# Side-chain substitutions in a minibinder against a NIPSNAP domain protein

The target was a NIPSNAP domain-containing protein from Chloroflexota. The binding site combined one face of a helix with nearby strand residues and loops, including the stretch at the C-terminus.

Target sequence: MTPSTTTPQHTQESPVIHEFRTYDLKPGSIGAYIHRVADVIEERQKLSPLVGYFYTEIGRLNRVLHIWQYDSVEHRNEMRAAAVAGGNWPPKTHELIEHQYSEIFVPATFLPPLEIERKIGPIFEMRAYTLQPQTTPAWMEAWGQKIKERMELSQPVGIWTSELGQLNRWWHMWSYESWEHRTEARKKFAEIGWPPSSGSLPMAQENMLYNAMPFSPVQ

The starting design was a 68-residue minibinder that met this site with its first and third helices.

Starting sequence: SNMTKLQIYFKARSMAEELFEKGFTQAEAKELILDYMRNVEKISERDENRLRAVLGDMLAYVDKEAKQ

Structure prediction before any mutation:
Amino acid sequence: MTPSTTTPQHTQESPVIHEFRTYDLKPGSIGAYIHRVADVIEERQKLSPLVGYFYTEIGRLNRVLHIWQYDSVEHRNEMRAAAVAGGNWPPKTHELIEHQYSEIFVPATFLPPLEIERKIGPIFEMRAYTLQPQTTPAWMEAWGQKIKERMELSQPVGIWTSELGQLNRWWHMWSYESWEHRTEARKKFAEIGWPPSSGSLPMAQENMLYNAMPFSPVQ
Amino acid sequence: SNMTKLQIYFKARSMAEELFEKGFTQAEAKELILDYMRNVEKISERDENRLRAVLGDMLAYVDKEAKQ
């Protein structure tokens, strides 16, 4: 007998979106950036969930990444307009920024809903792949079959596919408690069949190691 | 300690402002702030490592501002 009447079969029927905002700062600016965002970020977080806020430790230096969850592009537009109208957003960081862009991603379907306030770091590795066109469904299936085993080794901040912007992106960020933890986890990949065979190779792969900002909900 | 990472950051920033006004160097301020957090606030080793990740850039900025 199905649950009778008032409980939805599935409470999340449309995927949330994650907006990735990437800023390249002038060298020497990260301290000022952190200082100015820290003063205003608590009010901003009242409007929509912050997934994480990071800056590079290794890779492209002076890069900031912050990730926001919204129910839709319209919800994103409304919340950003409300933030500006409130008078404390954006932070006064414009002169620190040399380049910025925004992209819309969707979390992989096999991950649980966002869990904020996780202490799973302090090491965060973004692995940014570009897939061959029309291969994302096979990647989604293959990774979904093995993700539980992979999560026993370390926790993902998220796994994402592109929605708007550059297409065919497969981005995944993993946490580690230490460099030794990362080394030991990766030694066990063969035991669990990681990465799973998706039937195609990515066209490009990059990684970057991030520190969490003091105000990042994932630490 | 029950401090959040953001509370730790704000306390460290406030301490840095006071120490630079008193003429301490960035290296001296770093050591004093970390000793305080470890021994008085008794933050965990993990929280200390998280603070260390941002502390150098924060100290450089606060020191620069204190000299204006």
């Amino acid at each position: 007998m199905t649950p009778s009447t008032t409980t939805p079969q599935h409470t999340q029927e449309s995927p949330v979106i994650h907006e990735f905002r990437t800023y390249d700062l002038k060298p020497g600016s990260i301290g000022a950036y952190i200082h100015r965002v820290a003063d205003v970020i608590e009010e901003r977080q009242k409007l929509s969930p912050l997934v994480g806020y990071f800056y590079t430790e290794i890779g492209r230096l002076n890069r900031v990444l912050h990730i926001w969850q919204y129910d839709s592009v319209e919800h994103r537009n409304e919340m950003r307009a409300a933030a500006v109208a409130g008078g404390n957003w954006p932070p006064k960081t414009h002169e620190l920024i040399e380049h910025q862009y925004s992209e819309i991603f969707v979390p992989a379907t096999f991950l649980p809903p966002l869990e904020i306030e996780r202490k799973i770091g302090p090491i965060f590795e973004m692995r940014a792949y570009t897939l061959q066109p029309q291969t994302t469904p096979a990647w989604m299936e293959a990774w979904g079959q093995k993700i539980k085993e992979r999560m026993e080794l370390s926790q993902p901040v998220g796994i994402w596919t592109s929605e708007l912007g550059q297409l065919n992106r497969w981005w995944h960020m993993w946490s580690y408690e230490s460099w030794e933890h990362r080394t030991e986890a990766r030694k066990k990949f063969a035991e669990i069949g990681w990465p799973p065979s998706s039937g195609s190779l990515p066209m490009a792969q990059e990684n970057m190691l991030y520190n969490a900002m003091p105000f990042s909900p994932v630490q | 300690s029950n401090m959040t990472k953001l509370q730790i950051y704000f306390k460290a920033r406030s301490m840095a402002e006071e120490l630079f006004e008193k003429g301490f160097t960035q290296a001296e301020a770093k050591e004093l702030i970390l000793d305080y957090m470890r021994n008085v606030e008794k933050i965990s080793e993990r929280d200390e490592n998280r603070l260390r990740a941002v502390l150098g850039d924060m100290l450089a900025y606060v020191d620069k501002e204190a000299k204006q």

Each round made one substitution in the working design, meaning the best binder up to that point. All structures and changes in binding described here are computational predictions, and none was observed in an experiment.

## 1. R to V at position 13

The first round changed R to V at position 13, in the binder's first helix. R13 had formed a salt bridge with target D39 and lain against target H35, hydrogen bonding to its side chain and backbone. In silico, the variant underperformed the starting design by a wide margin. It could not be placed reliably on the target, but a short, nonpolar valine presumably could not replace the polar interactions of arginine.

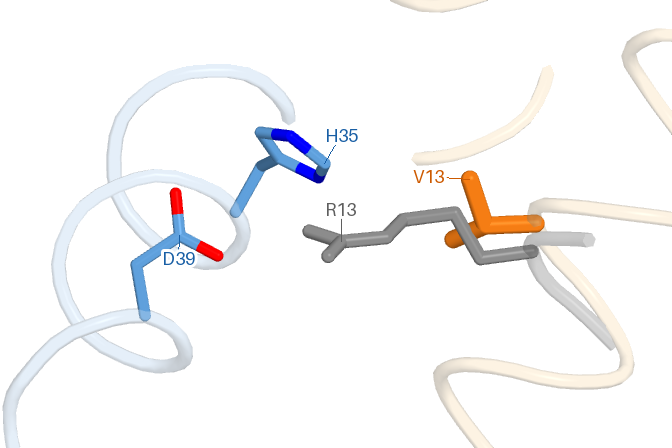
R to V at binder position 13, with the old side chain in gray, the new one in orange, and target H35 and D39 in blue. Dashes in these pictures mark polar contacts in a single prediction; the text follows the consensus of the predictions, so the two can differ.

## 2. R to S at position 13

This round substituted R to S at position 13, again removing the arginine that engaged target H35 and D39. The variant greatly underperformed the starting design in silico and gave no dependable model of the complex. Serine can form hydrogen bonds, so the result suggested that polarity was insufficient without the length or charge of arginine.

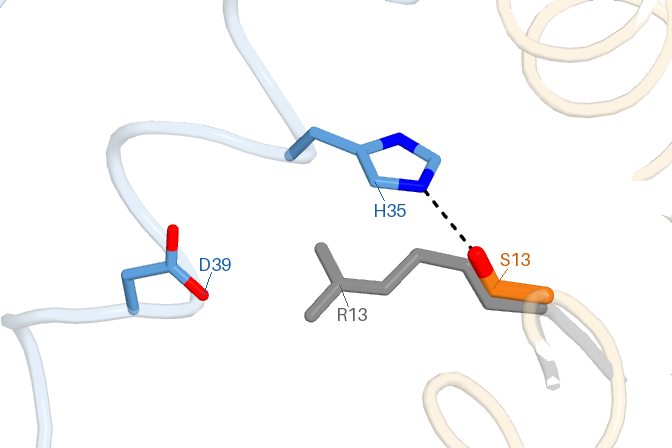
R to S at binder position 13, beside target H35 and D39.

## 3. L to I at position 6

In the first helix, L to I at position 6 altered a residue that rested against target E42, P214 and F215. The substitution underperformed in silico and was dropped. Its binding geometry was uncertain. Because the two side chains are equal in size and similarly hydrophobic, shape was the likely cause: isoleucine branches closer to the backbone and is less favorable in a helix.

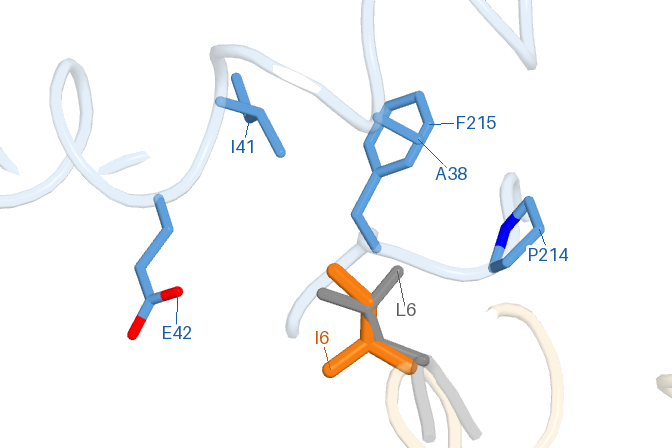
L to I at binder position 6, among target A38, I41, E42, P214 and F215.

## 4. Y to E at position 61

The next substitution was Y to E at position 61, in the third helix. The tyrosine had covered target G31, A32 and H35 and hydrogen bonded to target R36. The variant underperformed heavily in silico, leaving the starting design in place. No trustworthy arrangement of the complex emerged, though a carboxylate was probably a poor substitute for a ring lying on the target helix.

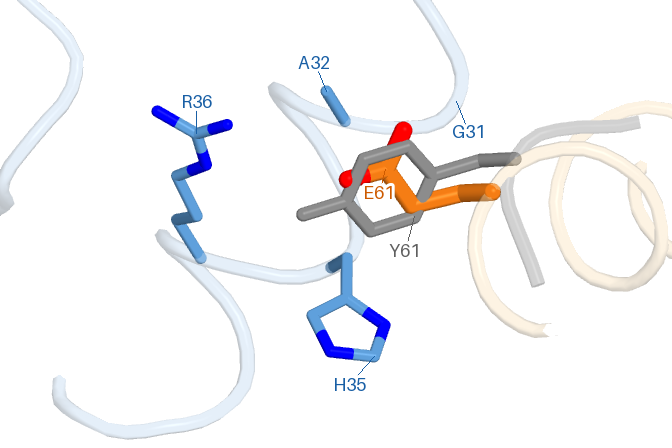
Y to E at binder position 61, with target G31, A32, H35 and R36.

## 5. K to H at position 5

Near the start of the first helix, the binder was changed from K to H at position 5. The lysine had touched target P214 and Q219, with hydrogen bonds to Q219 and the backbone of target A212. This variant outperformed the starting design in silico by a large margin and became the working design.

H5 kept the hydrogen bond and packing with target Q219 but gave up the other contacts, so the contacts alone did not explain the gain. A compact, mostly neutral ring may have suited this spot better than a flexible, positively charged chain.

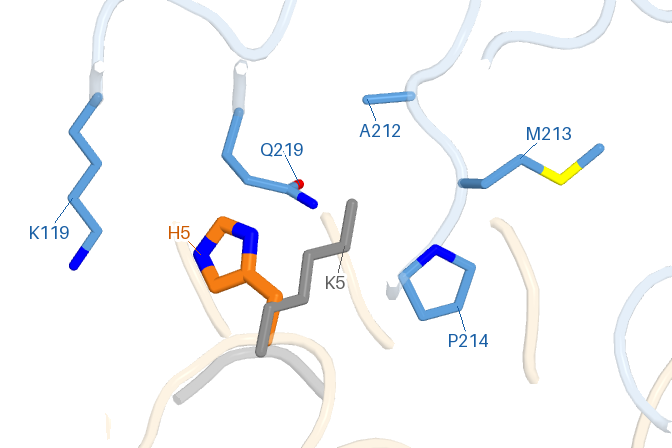
K to H at binder position 5, near target K119, A212, P214 and Q219.

## 6. L to K at position 6

With H5 in place, this round changed L to K at position 6. In the working design, the leucine contacted target P214 and F215, and its backbone hydrogen bonded to that of P214. The variant strongly underperformed in silico, and leucine was retained.

K6 stayed against target F215 and formed a salt bridge with target E117, but lost P214. Binder Y9 traded target I34 for H35, binder F10 gained target F215, and binder R13 lost its packing and side-chain hydrogen bond with H35. The new salt bridge apparently could not offset the lost nonpolar contact and these rearrangements.

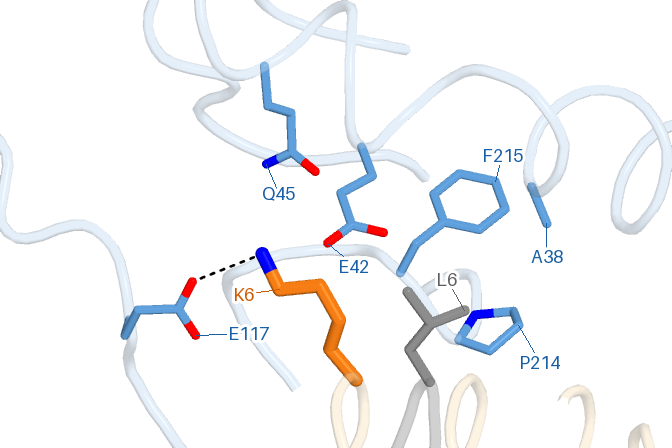
L to K at binder position 6, with target residues including E42, E117, P214 and F215.

## 7. R to N at position 13

The substitution R to N at position 13 put an amide in place of the arginine that still contacted target H35 and D39. In silico it underperformed the working design severely, and its placement on the target was unresolved. Like valine and serine, asparagine is shorter than arginine and uncharged, and it probably could not engage H35 and D39 together.

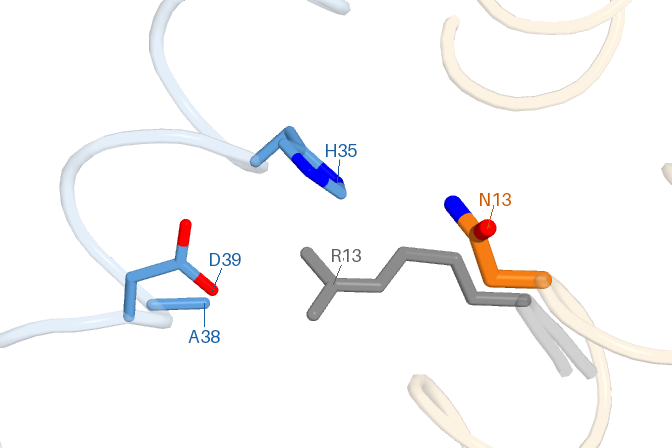
R to N at binder position 13, near target H35, A38 and D39.

## 8. D to T at position 57

In the third helix, D to T at position 57 replaced an aspartate that leaned on target I30. The variant underperformed in silico and was not kept. T57 only grazed target I30 and G31. Looser packing may have been responsible, although the loss of charge or the introduction of a β-branched residue could also have contributed.

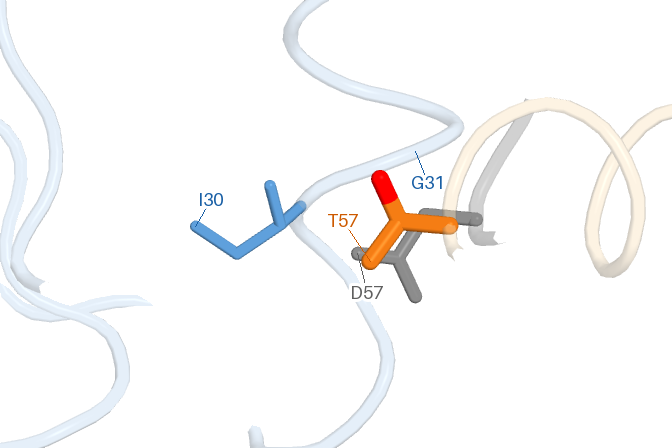
D to T at binder position 57, beside target I30 and G31.

## 9. Y to R at position 61

This round changed Y to R at position 61, where the ring lay across target G31, A32 and H35 and the residue hydrogen bonded to target R36. The working design far outperformed the variant in silico. The new contacts could not be assigned with confidence. A charged side chain may have been unsuitable for this patch, and a positive one might also have been repelled by R36.

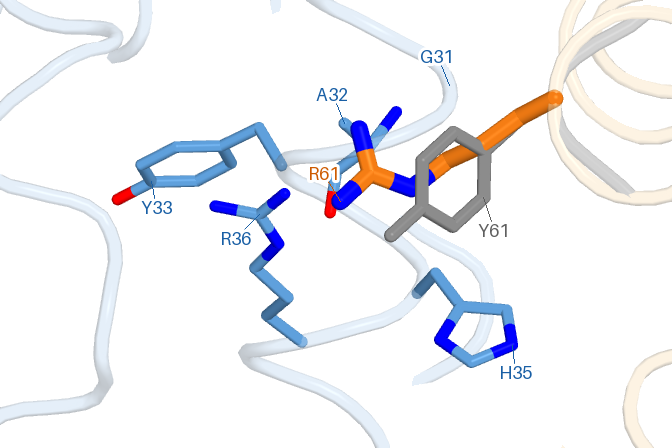
Y to R at binder position 61, with the variant overlaid on the earlier design's pose near target G31, A32, Y33, H35 and R36.

## 10. Y to E at position 61

The substitution Y to E at position 61 was repeated, now in the binder carrying H5. The tyrosine's target partners were still G31, A32, H35 and R36. Once more the variant underperformed by a wide margin in silico.

This time the contacts could be read. E61 remained against target G31, A32 and H35 without the hydrogen bond to R36, and binder E65 gained a hydrogen bond to target H35. Occupying the same patch was therefore not enough, probably because partly burying a charge is costly.

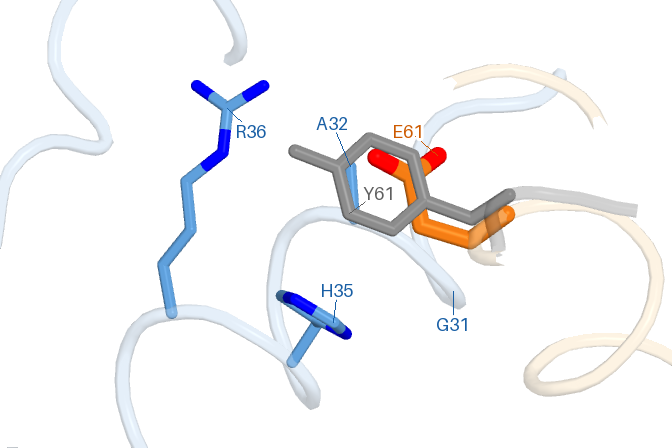
Y to E at binder position 61, alongside target G31, A32, H35 and R36.

## 11. R to Y at position 13

An aromatic residue entered the first helix through R to Y at position 13, replacing the partner of target H35 and D39. This variant also greatly underperformed in silico, with no reliable binding geometry. Tyrosine offers bulk and a hydrogen-bonding group but no positive charge. Its result pointed to the salt bridge with D39 as a likely requirement that none of the replacements could meet.

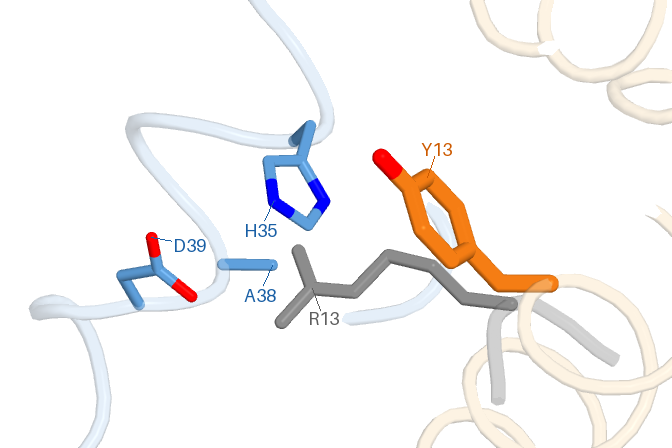
R to Y at binder position 13, with target H35, A38 and D39.

## 12. R to F at position 50

In the third helix, the binder was changed from R to F at position 50. The arginine had contacted target Q219 in the starting design, but in the working design it lay against target A212 and hydrogen bonded to its backbone. In silico the variant strongly outperformed the working design and took its place, carrying H5 and F50 forward.

F50 packed against target P214, while binder V54 lost contact with target Y55. Aromatic rings pair well with proline, and this nonpolar contact plausibly contributed more than a hydrogen bond from a flexible arginine.

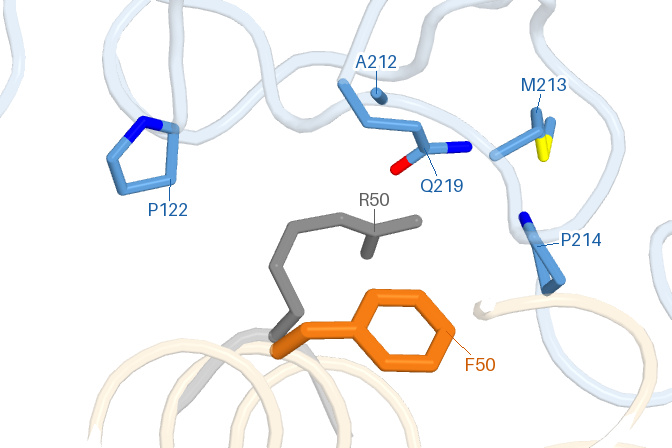
R to F at binder position 50, among target P122, A212, M213, P214 and Q219.

## 13. Y to L at position 9

The next substitution was Y to L at position 9, in the first helix. The tyrosine spanned target I34, A38 and P214 and hydrogen bonded to the backbone of target H35. The variant underperformed heavily in silico and was discarded.

L9 retained only P214, and the binder shifted on the target. Binder H5 moved from target Q219 to P214, and binder L6 lost target E42, while binder F50 and V54 picked up target I34 and G31, respectively. Leucine seemed too short to connect the target's helix and C-terminal loop as tyrosine had.

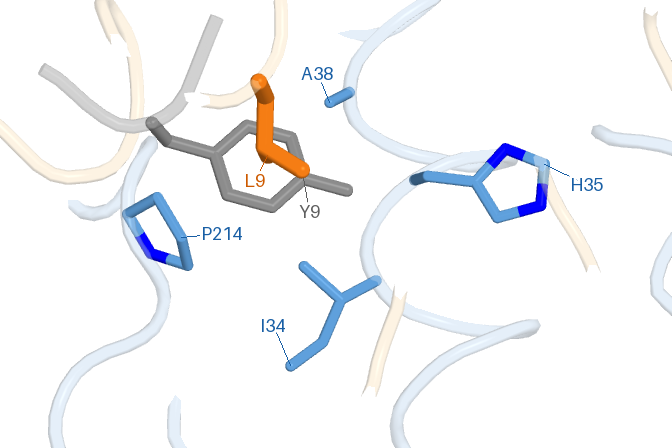
Y to L at binder position 9, near target I34, H35, A38 and P214.

## 14. D to Y at position 47

This round changed D to Y at position 47, a third-helix residue that only brushed target K119. The working design outperformed the variant in silico by a large margin. Y47 packed against K119 and hydrogen bonded to it, but binder R46 lost its hydrogen bond to the backbone of target Q219. That loss, or the removal of a negative charge near the lysine, may have outweighed the added contact.

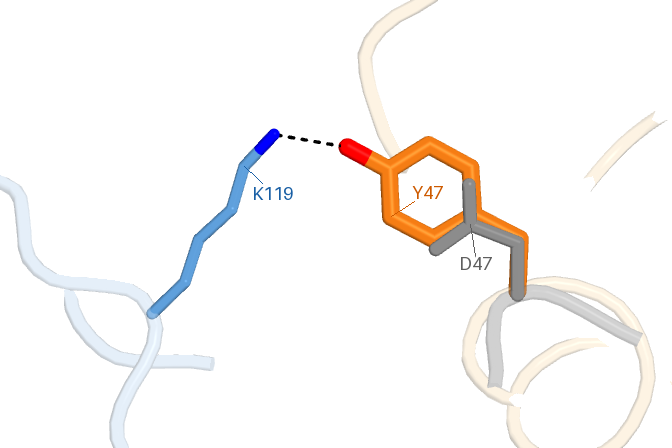
D to Y at binder position 47, beside target K119.

## 15. Y to I at position 61

With Y to I at position 61, an aliphatic side chain replaced the tyrosine that contacted target G31, A32, H35 and R36. The variant roughly matched the working design in silico, and tyrosine was retained.

I61 preserved the packing against G31, A32 and H35 but not the hydrogen bond to R36. Binder H5 and D57 gained contact with target P214 and G31, respectively. Target H35 gained a hydrogen bond from binder E65 and lost its backbone bond with binder Y9. Set beside glutamate and arginine, isoleucine suggested that an uncharged, hydrophobic surface mattered more here than the bond to R36.

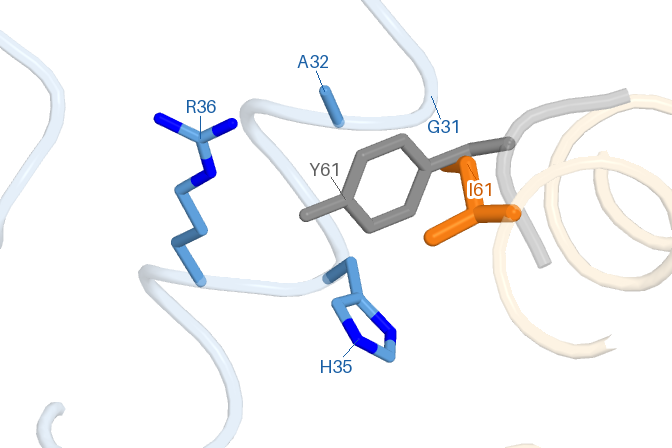
Y to I at binder position 61, with target G31, A32, H35 and R36.

## 16. A to G at position 53

The substitution A to G at position 53 removed a methyl group from a third-helix residue in marginal contact with target Y55. The variant outperformed the working design in silico, so G53 was carried forward with H5 and F50. Glycine touched Y55 only lightly as well, leaving the gain unexplained by the contacts. It may have eased the fit against the target, despite its usual cost to helix stability.

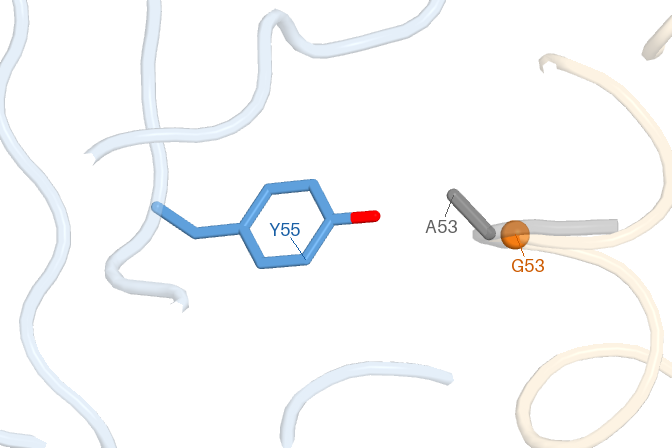
A to G at binder position 53, beside target Y55.

## 17. Y to Q at position 9

This round substituted Y to Q at position 9, where tyrosine still contacted target I34, A38 and P214 and the backbone of target H35. In silico the variant underperformed severely, and its position on the target remained uncertain. As with leucine, the likely deficit was the large ring, which supplied broad packing while holding a hydroxyl within reach of the target helix.

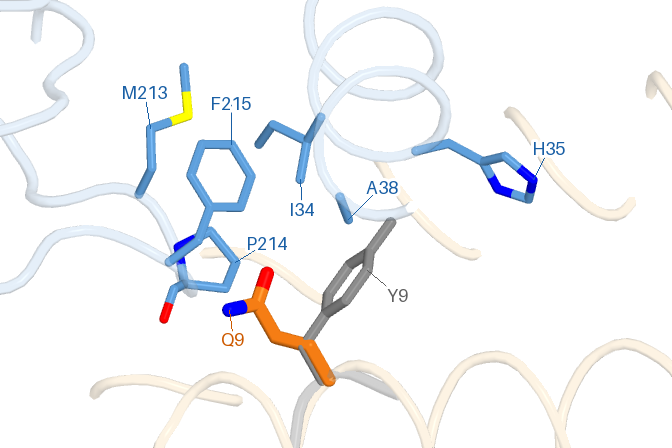
Y to Q at binder position 9, with the variant overlaid on the earlier design's pose near target I34, H35, A38 and P214.

## 18. E to D at position 21

Farther along the first helix, E to D at position 21 shortened a residue that had no persistent contact with the target. The variant performed about level with the working design in silico and was not adopted. D21 also stayed clear of the target, consistent with little effect from a charge-preserving change outside the interface.

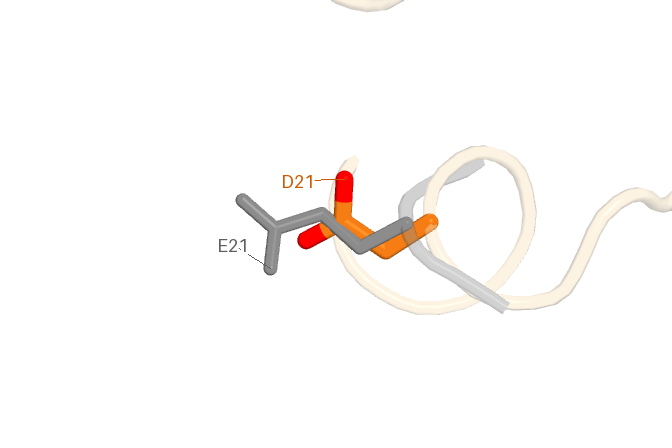
E to D at binder position 21, with no target residue close enough to be drawn.

## The final design and the target's preferences

The best design overall came from round 16. It combined K to H at position 5, R to F at position 50 and A to G at position 53. It far outperformed the starting design in silico, and its interface was predicted with confidence.

Final sequence: SNMTHLQIYFKARSMAEELFEKGFTQAEAKELILDYMRNVEKISERDENFLRGVLGDMLAYVDKEAKQ

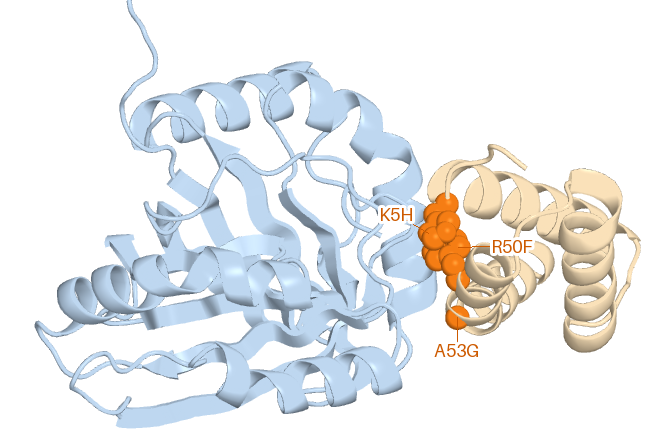
The whole final complex, with the target in pale blue, the binder in pale orange and the side chains that differ from the start as orange spheres.

On the binder's first helix, the predictions favored arginine at position 13 to engage target H35 and D39, and tyrosine at position 9 to span target I34, A38 and P214. They also favored leucine at position 6 against target P214 and F215, and histidine over lysine at position 5 beside target Q219.

On the third helix, they favored phenylalanine at position 50 against target P214 and an uncharged, hydrophobic residue at position 61, where tyrosine and isoleucine served about equally. Glycine was preferred to alanine at position 53, and aspartate to the single alternative tried at each of positions 47 and 57.

For predicted binding, the substitutions to avoid were neutral residues at position 13, smaller nonaromatic ones at position 9, lysine or isoleucine at position 6, and a charge of either sign at position 61. New polar contacts at positions 6 and 47 were not favored when they came with the loss of existing ones.